Student: What is the target, and where does the binder sit?

Tutor: It is a thioredoxin-dependent peroxiredoxin, an enzyme that reduces peroxides. The site spans a helix and a neighboring stretch of strand and loop, with exposed hydrophobic side chains among acidic ones. All structures and binding effects here are computed, not measured.

Student: The target sequence is: MLKTGDRAPDFSNPDADMNEVELSQFRGKNLVLYFYVRDDTPGCTTEAIEFSELEKEFAKLQTSVVGVSRDDCIKHGEFRDKHGIGVRLLADKDETTSKAYGVLQDKEVDGVKRRSATRSTFIIDKQGVIRHALYGVSSRGHAAEVLQLVKELK

The starting minibinder, 70 residues long, is: GISPYLQRYVRRMLRLARRLRRRLARDPRDRKTRRYFEELARFFREKLREHPDEFAGNPDVEEVRRLLLN

The predicted pose of the binder on its target:
């Protein structure tokens, strides 16, 4: 799992319009990179809408907000258009980026191990250093908590 | 007939296919765009295999086929 002070792992993933998005494109800006389980579930929808409602506040802090899930670009486009999502959504179909950020966690149910995505958020500073690594977060009210953390960055 | 879900899915594929074709027309040497074009074509072939009856005769499906597989 990642911690404060780690360099953010590189990534390269397409957004809903099949534009490539890479970590290096955010040099000189803060980045809120959040991971969610699947498009168009109630919790993930609430989270995406709340980040979208605060997009202008994040922009005032030179901060981009980007969501990641294993859904493909077409599903991301439908999710975005259906709910008016104002943040970029990246397709991580092979889960390479999710694995690099440690958001796929083993769980044990009745002795059977399985990997399950954990809702997680990373606040990455203008130099690509992790300032907050938040694993296992709630969906409701999370975007406002993240905004406050970004406001407190120096 | 095609379900509303699959109809929307195909229409989004159509928009993406047109966008990628325009990018390649502007810059034929754009390797990233070519890779995404090939990925979209693969997704389309998978959907054709999964839904042969629903896709048969659908005008949007035929246009996606023309743009991606021609």
């Amino acid at each position: 799992m990642l911690k404060t002070g780690d360099r953010a792992p590189d990534f390269s993933n397409p957004d809903a319009d099949m534009n490539e998005v890479e970590l290096s494109q955010f040099r000189g800006k803060n980045l809120v990179l959040y991971f969610y389980v699947r498009d168009d579930t109630p919790g993930c929808t609430t989270e995406a809408i709340e980040f979208s409602e605060l997009e202008k506040e994040f922009a005032k802090l030179q901060t981009s907000v980007v969501g990641v899930s294993r859904d493909d670009c077409i599903k991301h486009g439908e999710f975005r258009d259906k709910h008016g999502i104002g943040v970029r959504l990246l397709a991580d179909k092979d889960e390479t980026t999710s694995k690099a950020y440690g958001v796929l966690q083993d769980k044990e149910v009745d002795g059977v191990k399985r990997r399950s995505a954990t809702r997680s958020t990373f606040i990455i500073d203008k130099q690509g250093v992790i300032r907050h690594a938040l694993y296992g977060v709630s969906s409701r009210g999370h975007a406002a908590e993240v905004l406050q953390l970004v406001k407190e960055l120096k | 007939g095609i379900s509303p879900y699959l109809q929307r899915y195909v229409r989004r594929m159509l928009r993406l296919a047109r966008r990628l074709r325009r990018r390649l027309a502007r810059d034929p040497r754009d390797r990233k765009t070519r890779r995404y074009f090939e990925e979209l074509a693969r997704f389309f072939r998978e959907k054709l295999r999964e839904h042969p009856d629903e896709f048969a005769g659908n005008p949007d499906v035929e246009e996606v086929r023309r743009l991606l597989l021609n």

How do they meet?

Tutor: The binder's first helix lays Tyr9 and Met13 against target Ile74, and Leu16 and Leu20 against target Met18. Its arginines form salt bridges with target Asp17, Glu78 and Asp81. From the second helix, Tyr36 and Leu40 also cover target Met18, while Lys32 pairs with target Glu20 and Glu22.

Student: Gain, loss or no change from the binder replacements L20F+E39D?

Tutor: A predicted loss. Leu20, which rests on target Met18, becomes a bulkier ring, while Glu39, with no steady contact, shortens. No reliable pose emerges, so the cause is unclear.

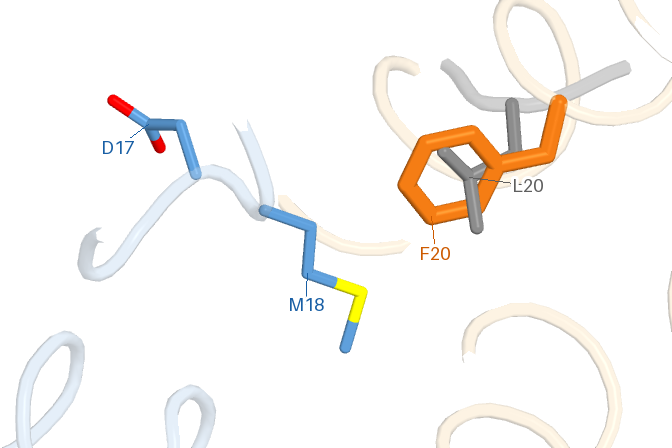
L20F near target Asp17 and Met18, with the old side chain gray, the new one orange and target residues blue. Only one of the repeated predictions is pictured each time, with dashes for its possible hydrogen bonds; the text counts only contacts that most of the models share.

Student: Relative to the start, would R35L+Y36I raise or lower binding?

Tutor: Lower it, the prediction says. Binder Arg35 has no steady partner, but Tyr36 covers target Pro14 and Met18. Isoleucine may be too short to replace that ring, though the variant cannot be placed with confidence.

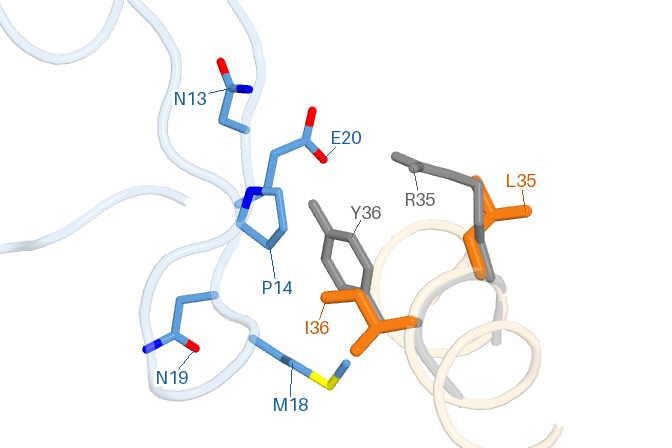
Y36I and R35L laid onto the earlier pose, near target Pro14, Met18 and Glu20.

Student: Does R23Y+L40E leave binding unchanged?

Tutor: No, predicted binding goes down, and the pose is uncertain. Binder Arg23 hydrogen-bonds to target Asn19 and the nearby backbone, while Leu40 lies against target Met18 and Ile74. Disrupting those bonds or putting a charge on that hydrophobic patch could each hurt.

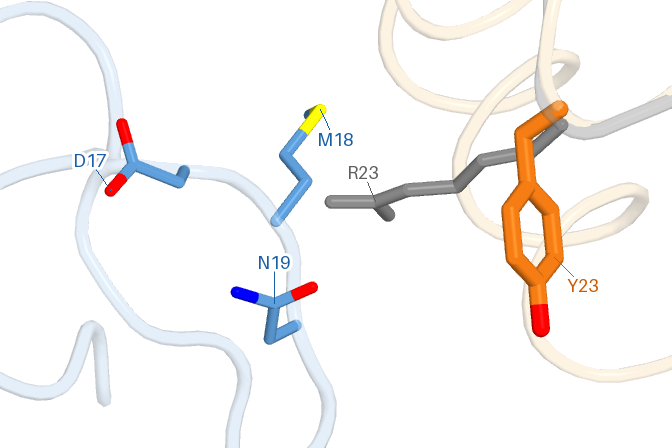
R23Y laid onto the earlier pose, near target Asp17, Met18 and Asn19.

Student: Suppose I say Y9M+R31A impairs recognition. True?

Tutor: Not true; predicted recognition stays about steady. Binder Tyr9 leans on target Ile74, whereas Met9 only grazes target Glu78 and Asp81. Position 31 has no steady contact either way. Binder Arg19 gains a hydrogen bond to the target backbone, while Met13 and Lys32 lose contacts. The start remains the best design so far.

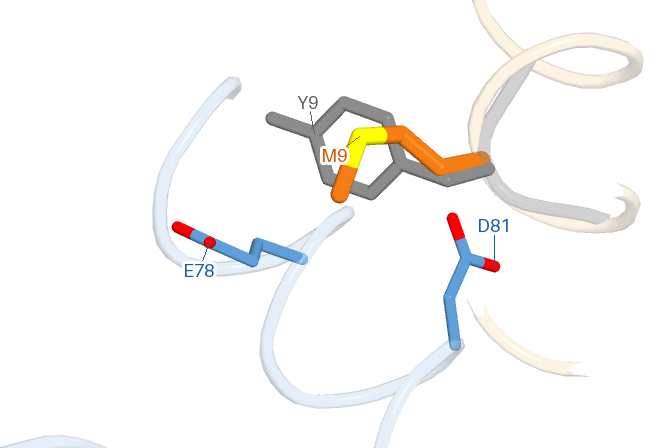
Y9M near target Glu78 and Asp81, with the old binder laid onto the new pose.

Student: Would L16M+K32I make the binder better?

Tutor: Probably not; it is predicted to be worse, with no dependable pose. Isoleucine cannot keep binder Lys32's salt bridges to target Glu20 and Glu22, and flexible methionine may fit target Asp17 and Met18 less well than Leu16 does.

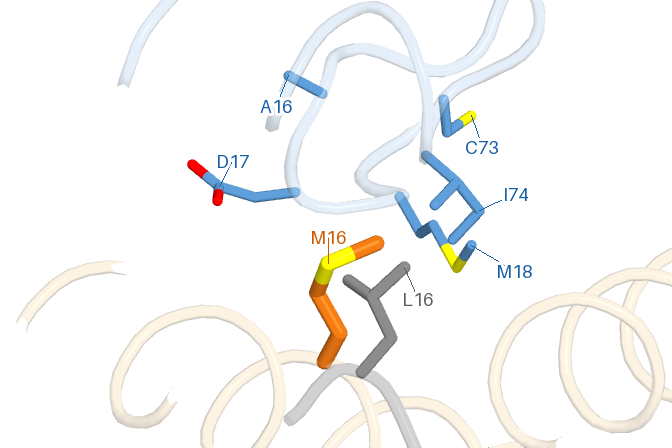
L16M near target Asp17, Met18 and Ile74.

Student: Does Y5K+Y36I bind more tightly or more loosely than the start?

Tutor: More loosely, by prediction, and its placement is unresolved. Binder Tyr5, on the first helix, only brushes target Glu78. Both variants with Ile36 fare worse, which suggests the ring over target Pro14 and Met18 matters, although neither isolates it.

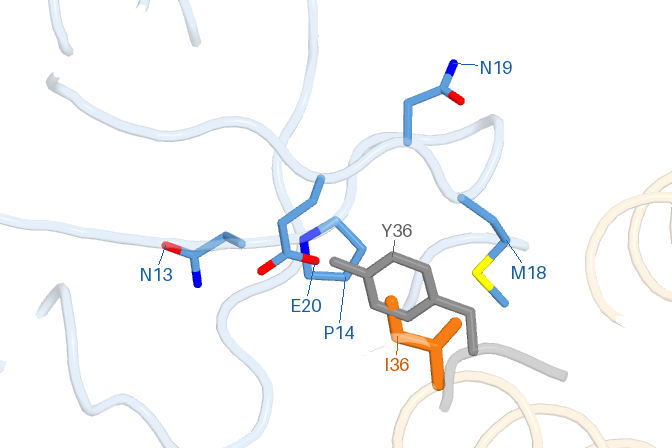
Y36I near target Pro14, Met18 and Glu20.

Student: Gain, loss or no change from L20F+L40V?

Tutor: A large predicted gain, making this the best design so far. Both binder leucines touch target Met18 beforehand; afterward, Phe20 has no steady contact and Val40 keeps only target Ile74. The pose shifts: binder Tyr5 settles against target Asp81 and Lys82, and Arg8 hydrogen-bonds to the backbone of target Asp81. Binder Tyr9 and Met13 leave target Ile74, and Arg23 releases target Asn19.

Since L20F loses alongside E39D, perhaps the smaller valine makes room for the ring, but neither replacement is tested alone.

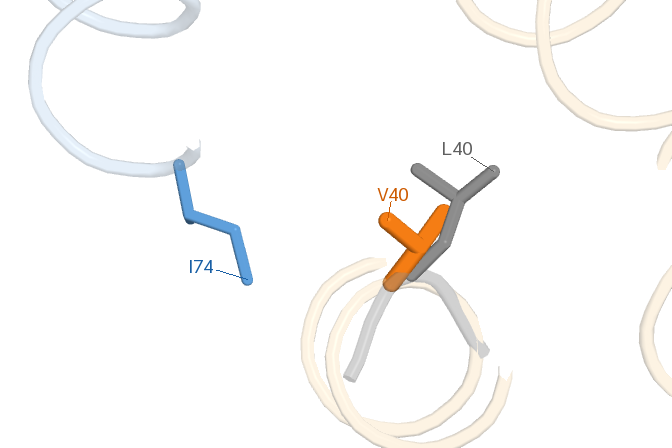
L40V near target Ile74, with the old binder laid onto the new pose.

Student: Relative to that new design, would L16S+F43E raise or lower binding?

Tutor: Lower it sharply, in the prediction. Binder Leu16 now rests on target Asp17, and Phe43, on the second helix, on target Ile74 and Glu78. No trustworthy pose remains, plausibly because both hydrophobic side chains go and Glu43 would face another acid.

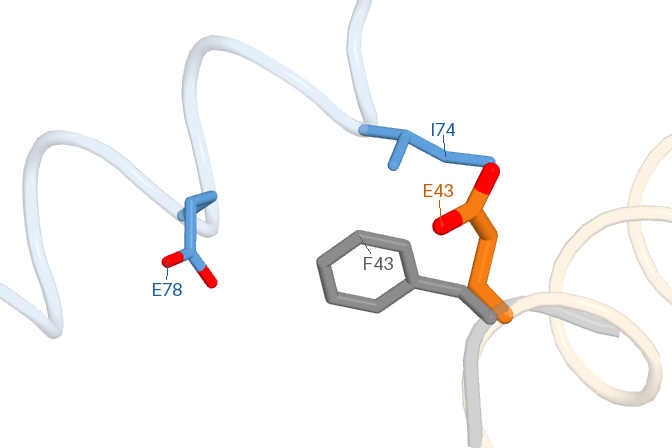
F43E laid onto the earlier pose, near target Ile74 and Glu78.

Student: Does R19Y+E39V leave binding unchanged?

Tutor: No, computed binding falls steeply. Binder Arg19 hydrogen-bonds to target Asn19 and the backbone of target Asp17, an arrangement tyrosine probably cannot reproduce. Binder Glu39 touches target Ile74 in this design, so valine might contribute too. The variant has no clear pose to settle it.

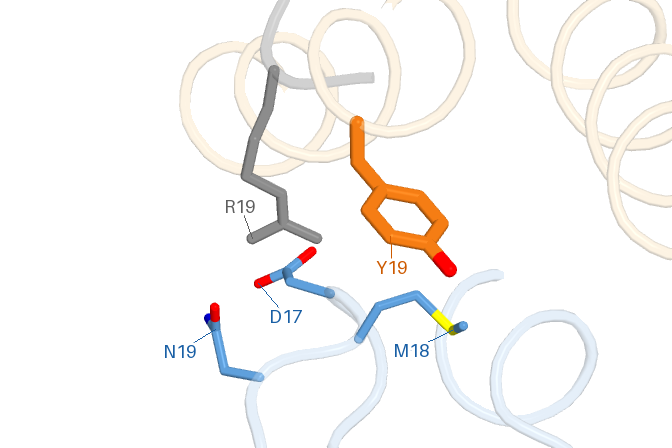
R19Y near target Asp17, Met18 and Asn19.

Student: Y5H+L16E would impair recognition. True?

Tutor: True, predicted recognition is badly impaired, and the pose is doubtful. Binder Tyr5 hydrogen-bonds to target Glu78 and lies across target Asp81 and Lys82; histidine may not reach as far. Binder Glu16 would also bring a negative charge beside target Asp17.

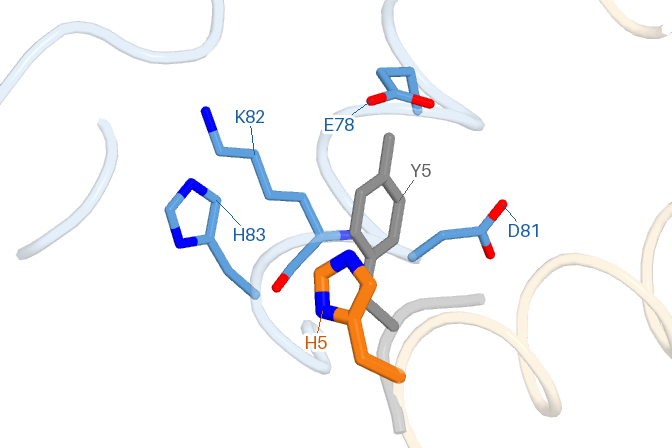
Y5H laid onto the earlier pose, near target Glu78, Asp81 and Lys82.

Student: Would Y9M+D60E make the binder better?

Tutor: Probably, yes; it is predicted to be far better, and both replacements carry forward. Binder Met9 contacts target Asp81 as tyrosine does, and position 60, on the third helix, has no steady contact either way. Binder Val40 switches from target Ile74 to Met18, and Tyr36 leaves target Cys73.

Y9M with R31A changes little in the starting design, so methionine's flexibility may suit the shifted pose in particular, though Glu60 could share the credit.

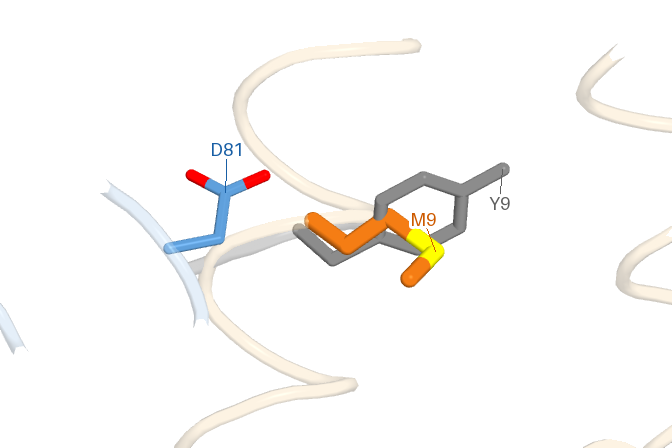
Y9M near target Asp81.

Student: Does L16I+Y36V bind more tightly or more loosely than the best design so far?

Tutor: More loosely, as modelled. Binder Ile16 still meets target Asp17, and Val36 still meets target Met18, but Lys32 loses its salt bridge to target Glu20. Both new side chains branch close to the backbone, which may suit these helices and their packing less well.

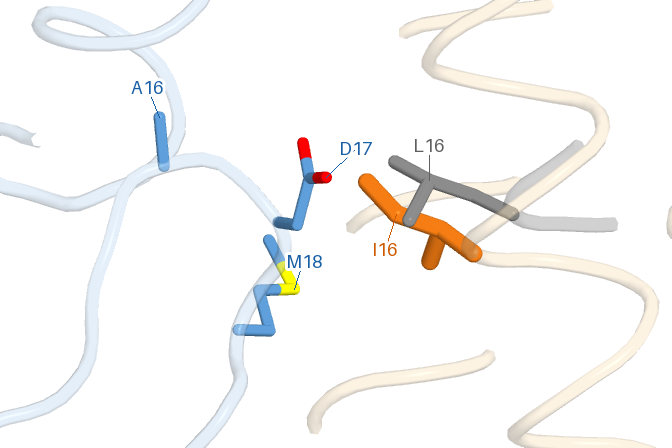
L16I near target Ala16, Asp17 and Met18.

Student: Gain, loss or no change from R11A+E62A?

Tutor: A predicted gain, and both replacements are kept. Neither binder position, on the first and third helices respectively, steadily touches the target before or after, so contacts do not explain it. Alanine's preference for helices is one possibility.

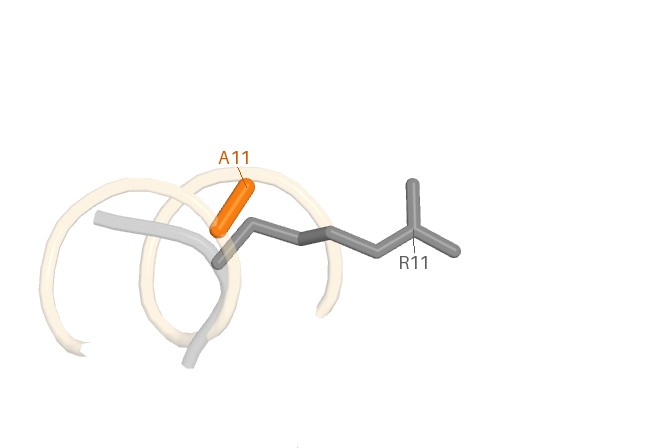
R11A, with no target residue close enough to draw.

Student: Against that design, would M9Y+L16A raise or lower binding?

Tutor: It is expected to lower it greatly, leaving no convincing pose. Tyrosine returns beside target Asp81, undoing part of an earlier winning pair, while alanine removes most of the side chain covering target Asp17. Either could matter.

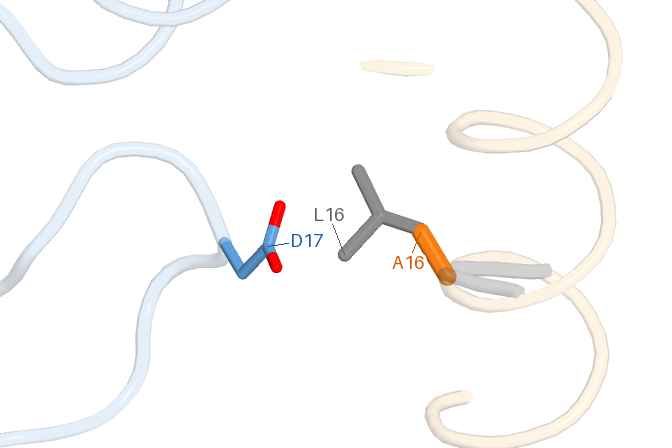
L16A laid onto the earlier pose, near target Asp17.

Student: Does E39D+R49E leave binding unchanged?

Tutor: Yes, about unchanged by prediction, so it is not kept. Binder Glu39 skims target Met18 and Ile74, and Asp39 skims only the latter. Position 49, also on the second helix, has no steady partner with either charge.

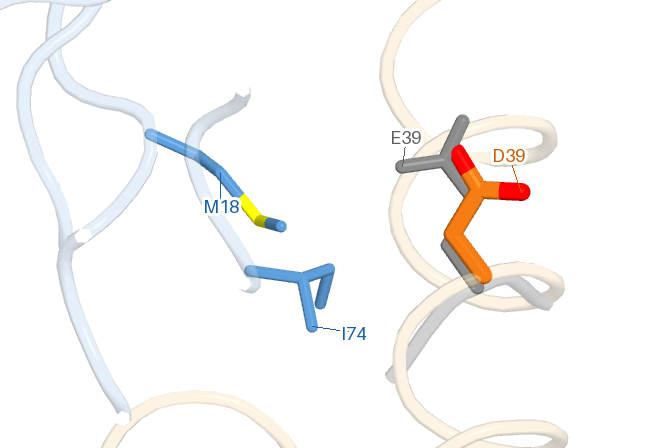
E39D near target Met18 and Ile74.

Student: E39D+N70G would impair recognition. True?

Tutor: Not true; computed recognition holds about steady, and the best design so far stands. The shorter acid again just grazes target Ile74, and the binder's last residue makes no lasting contact as asparagine or glycine.

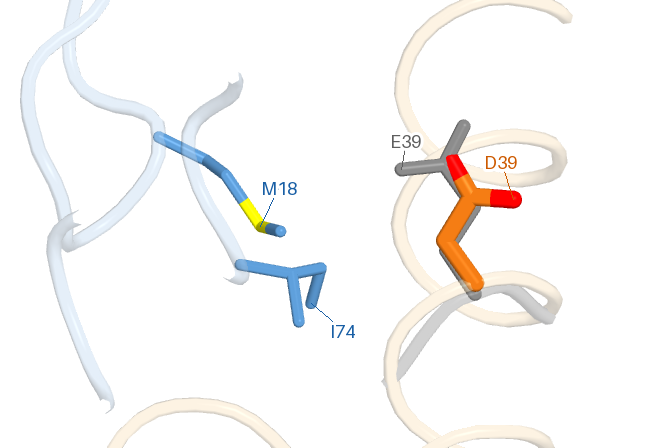
E39D beside target Met18 and Ile74.

Student: Would K32R+F43M make the binder better?

Tutor: Probably not; the prediction is far worse. Binder Arg32 preserves the salt bridge to target Glu20, while Met43 keeps target Ile74 but loses the ring's contact with target Glu78. That points toward Phe43, without clearing the arginine.

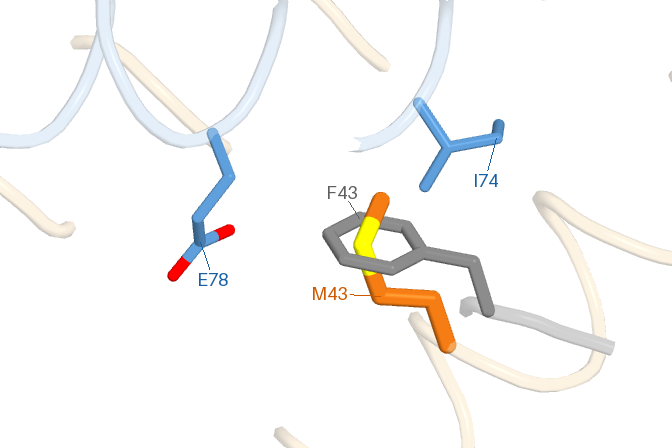
F43M near target Ile74 and Glu78.

Student: Which design is best overall?

Tutor: The one carrying Y9M+R11A+L20F+L40V+D60E+E62A, predicted to be far better than the start, with a confidently modelled interface. Its sequence is: GISPYLQRMVARMLRLARRFRRRLARDPRDRKTRRYFEEVARFFREKLREHPDEFAGNPEVAEVRRLLLN

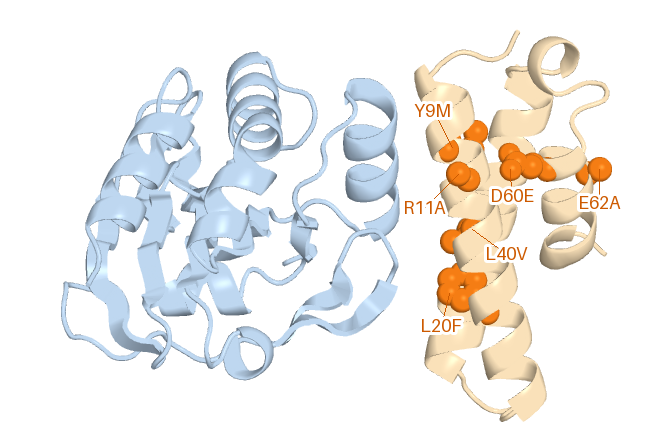
The final complex, with the target pale blue, the binder pale orange and side chains that differ from the start as orange spheres.

Student: What does this target want from a binder?

Tutor: The predictions favor hydrophobic packing bordered by positive charges. Along the target helix, that means aromatic Tyr5 and Phe43 around target Glu78, with Phe43 also covering target Ile74, and flexible Met9 on target Asp81. Binder Phe20, Tyr36 and the small Val40 gather around target Met18, and Leu16 covers target Asp17.

Among the charges, binder Arg8 and Arg12 engage target Asp81, Arg15 and Arg19 engage target Asp17, and Lys32 and Lys47 pair with target Glu20 and Glu78 respectively. Away from the interface, alanines at binder positions 11 and 62 are favored together.

The predictions discourage trading away binder Leu16, shrinking or removing the rings at 5, 36 and 43, losing Arg19 or Lys32, and placing acids against this already acidic site. These lessons all come from paired replacements, and a side chain that disappoints in one setting may belong to a better design in another.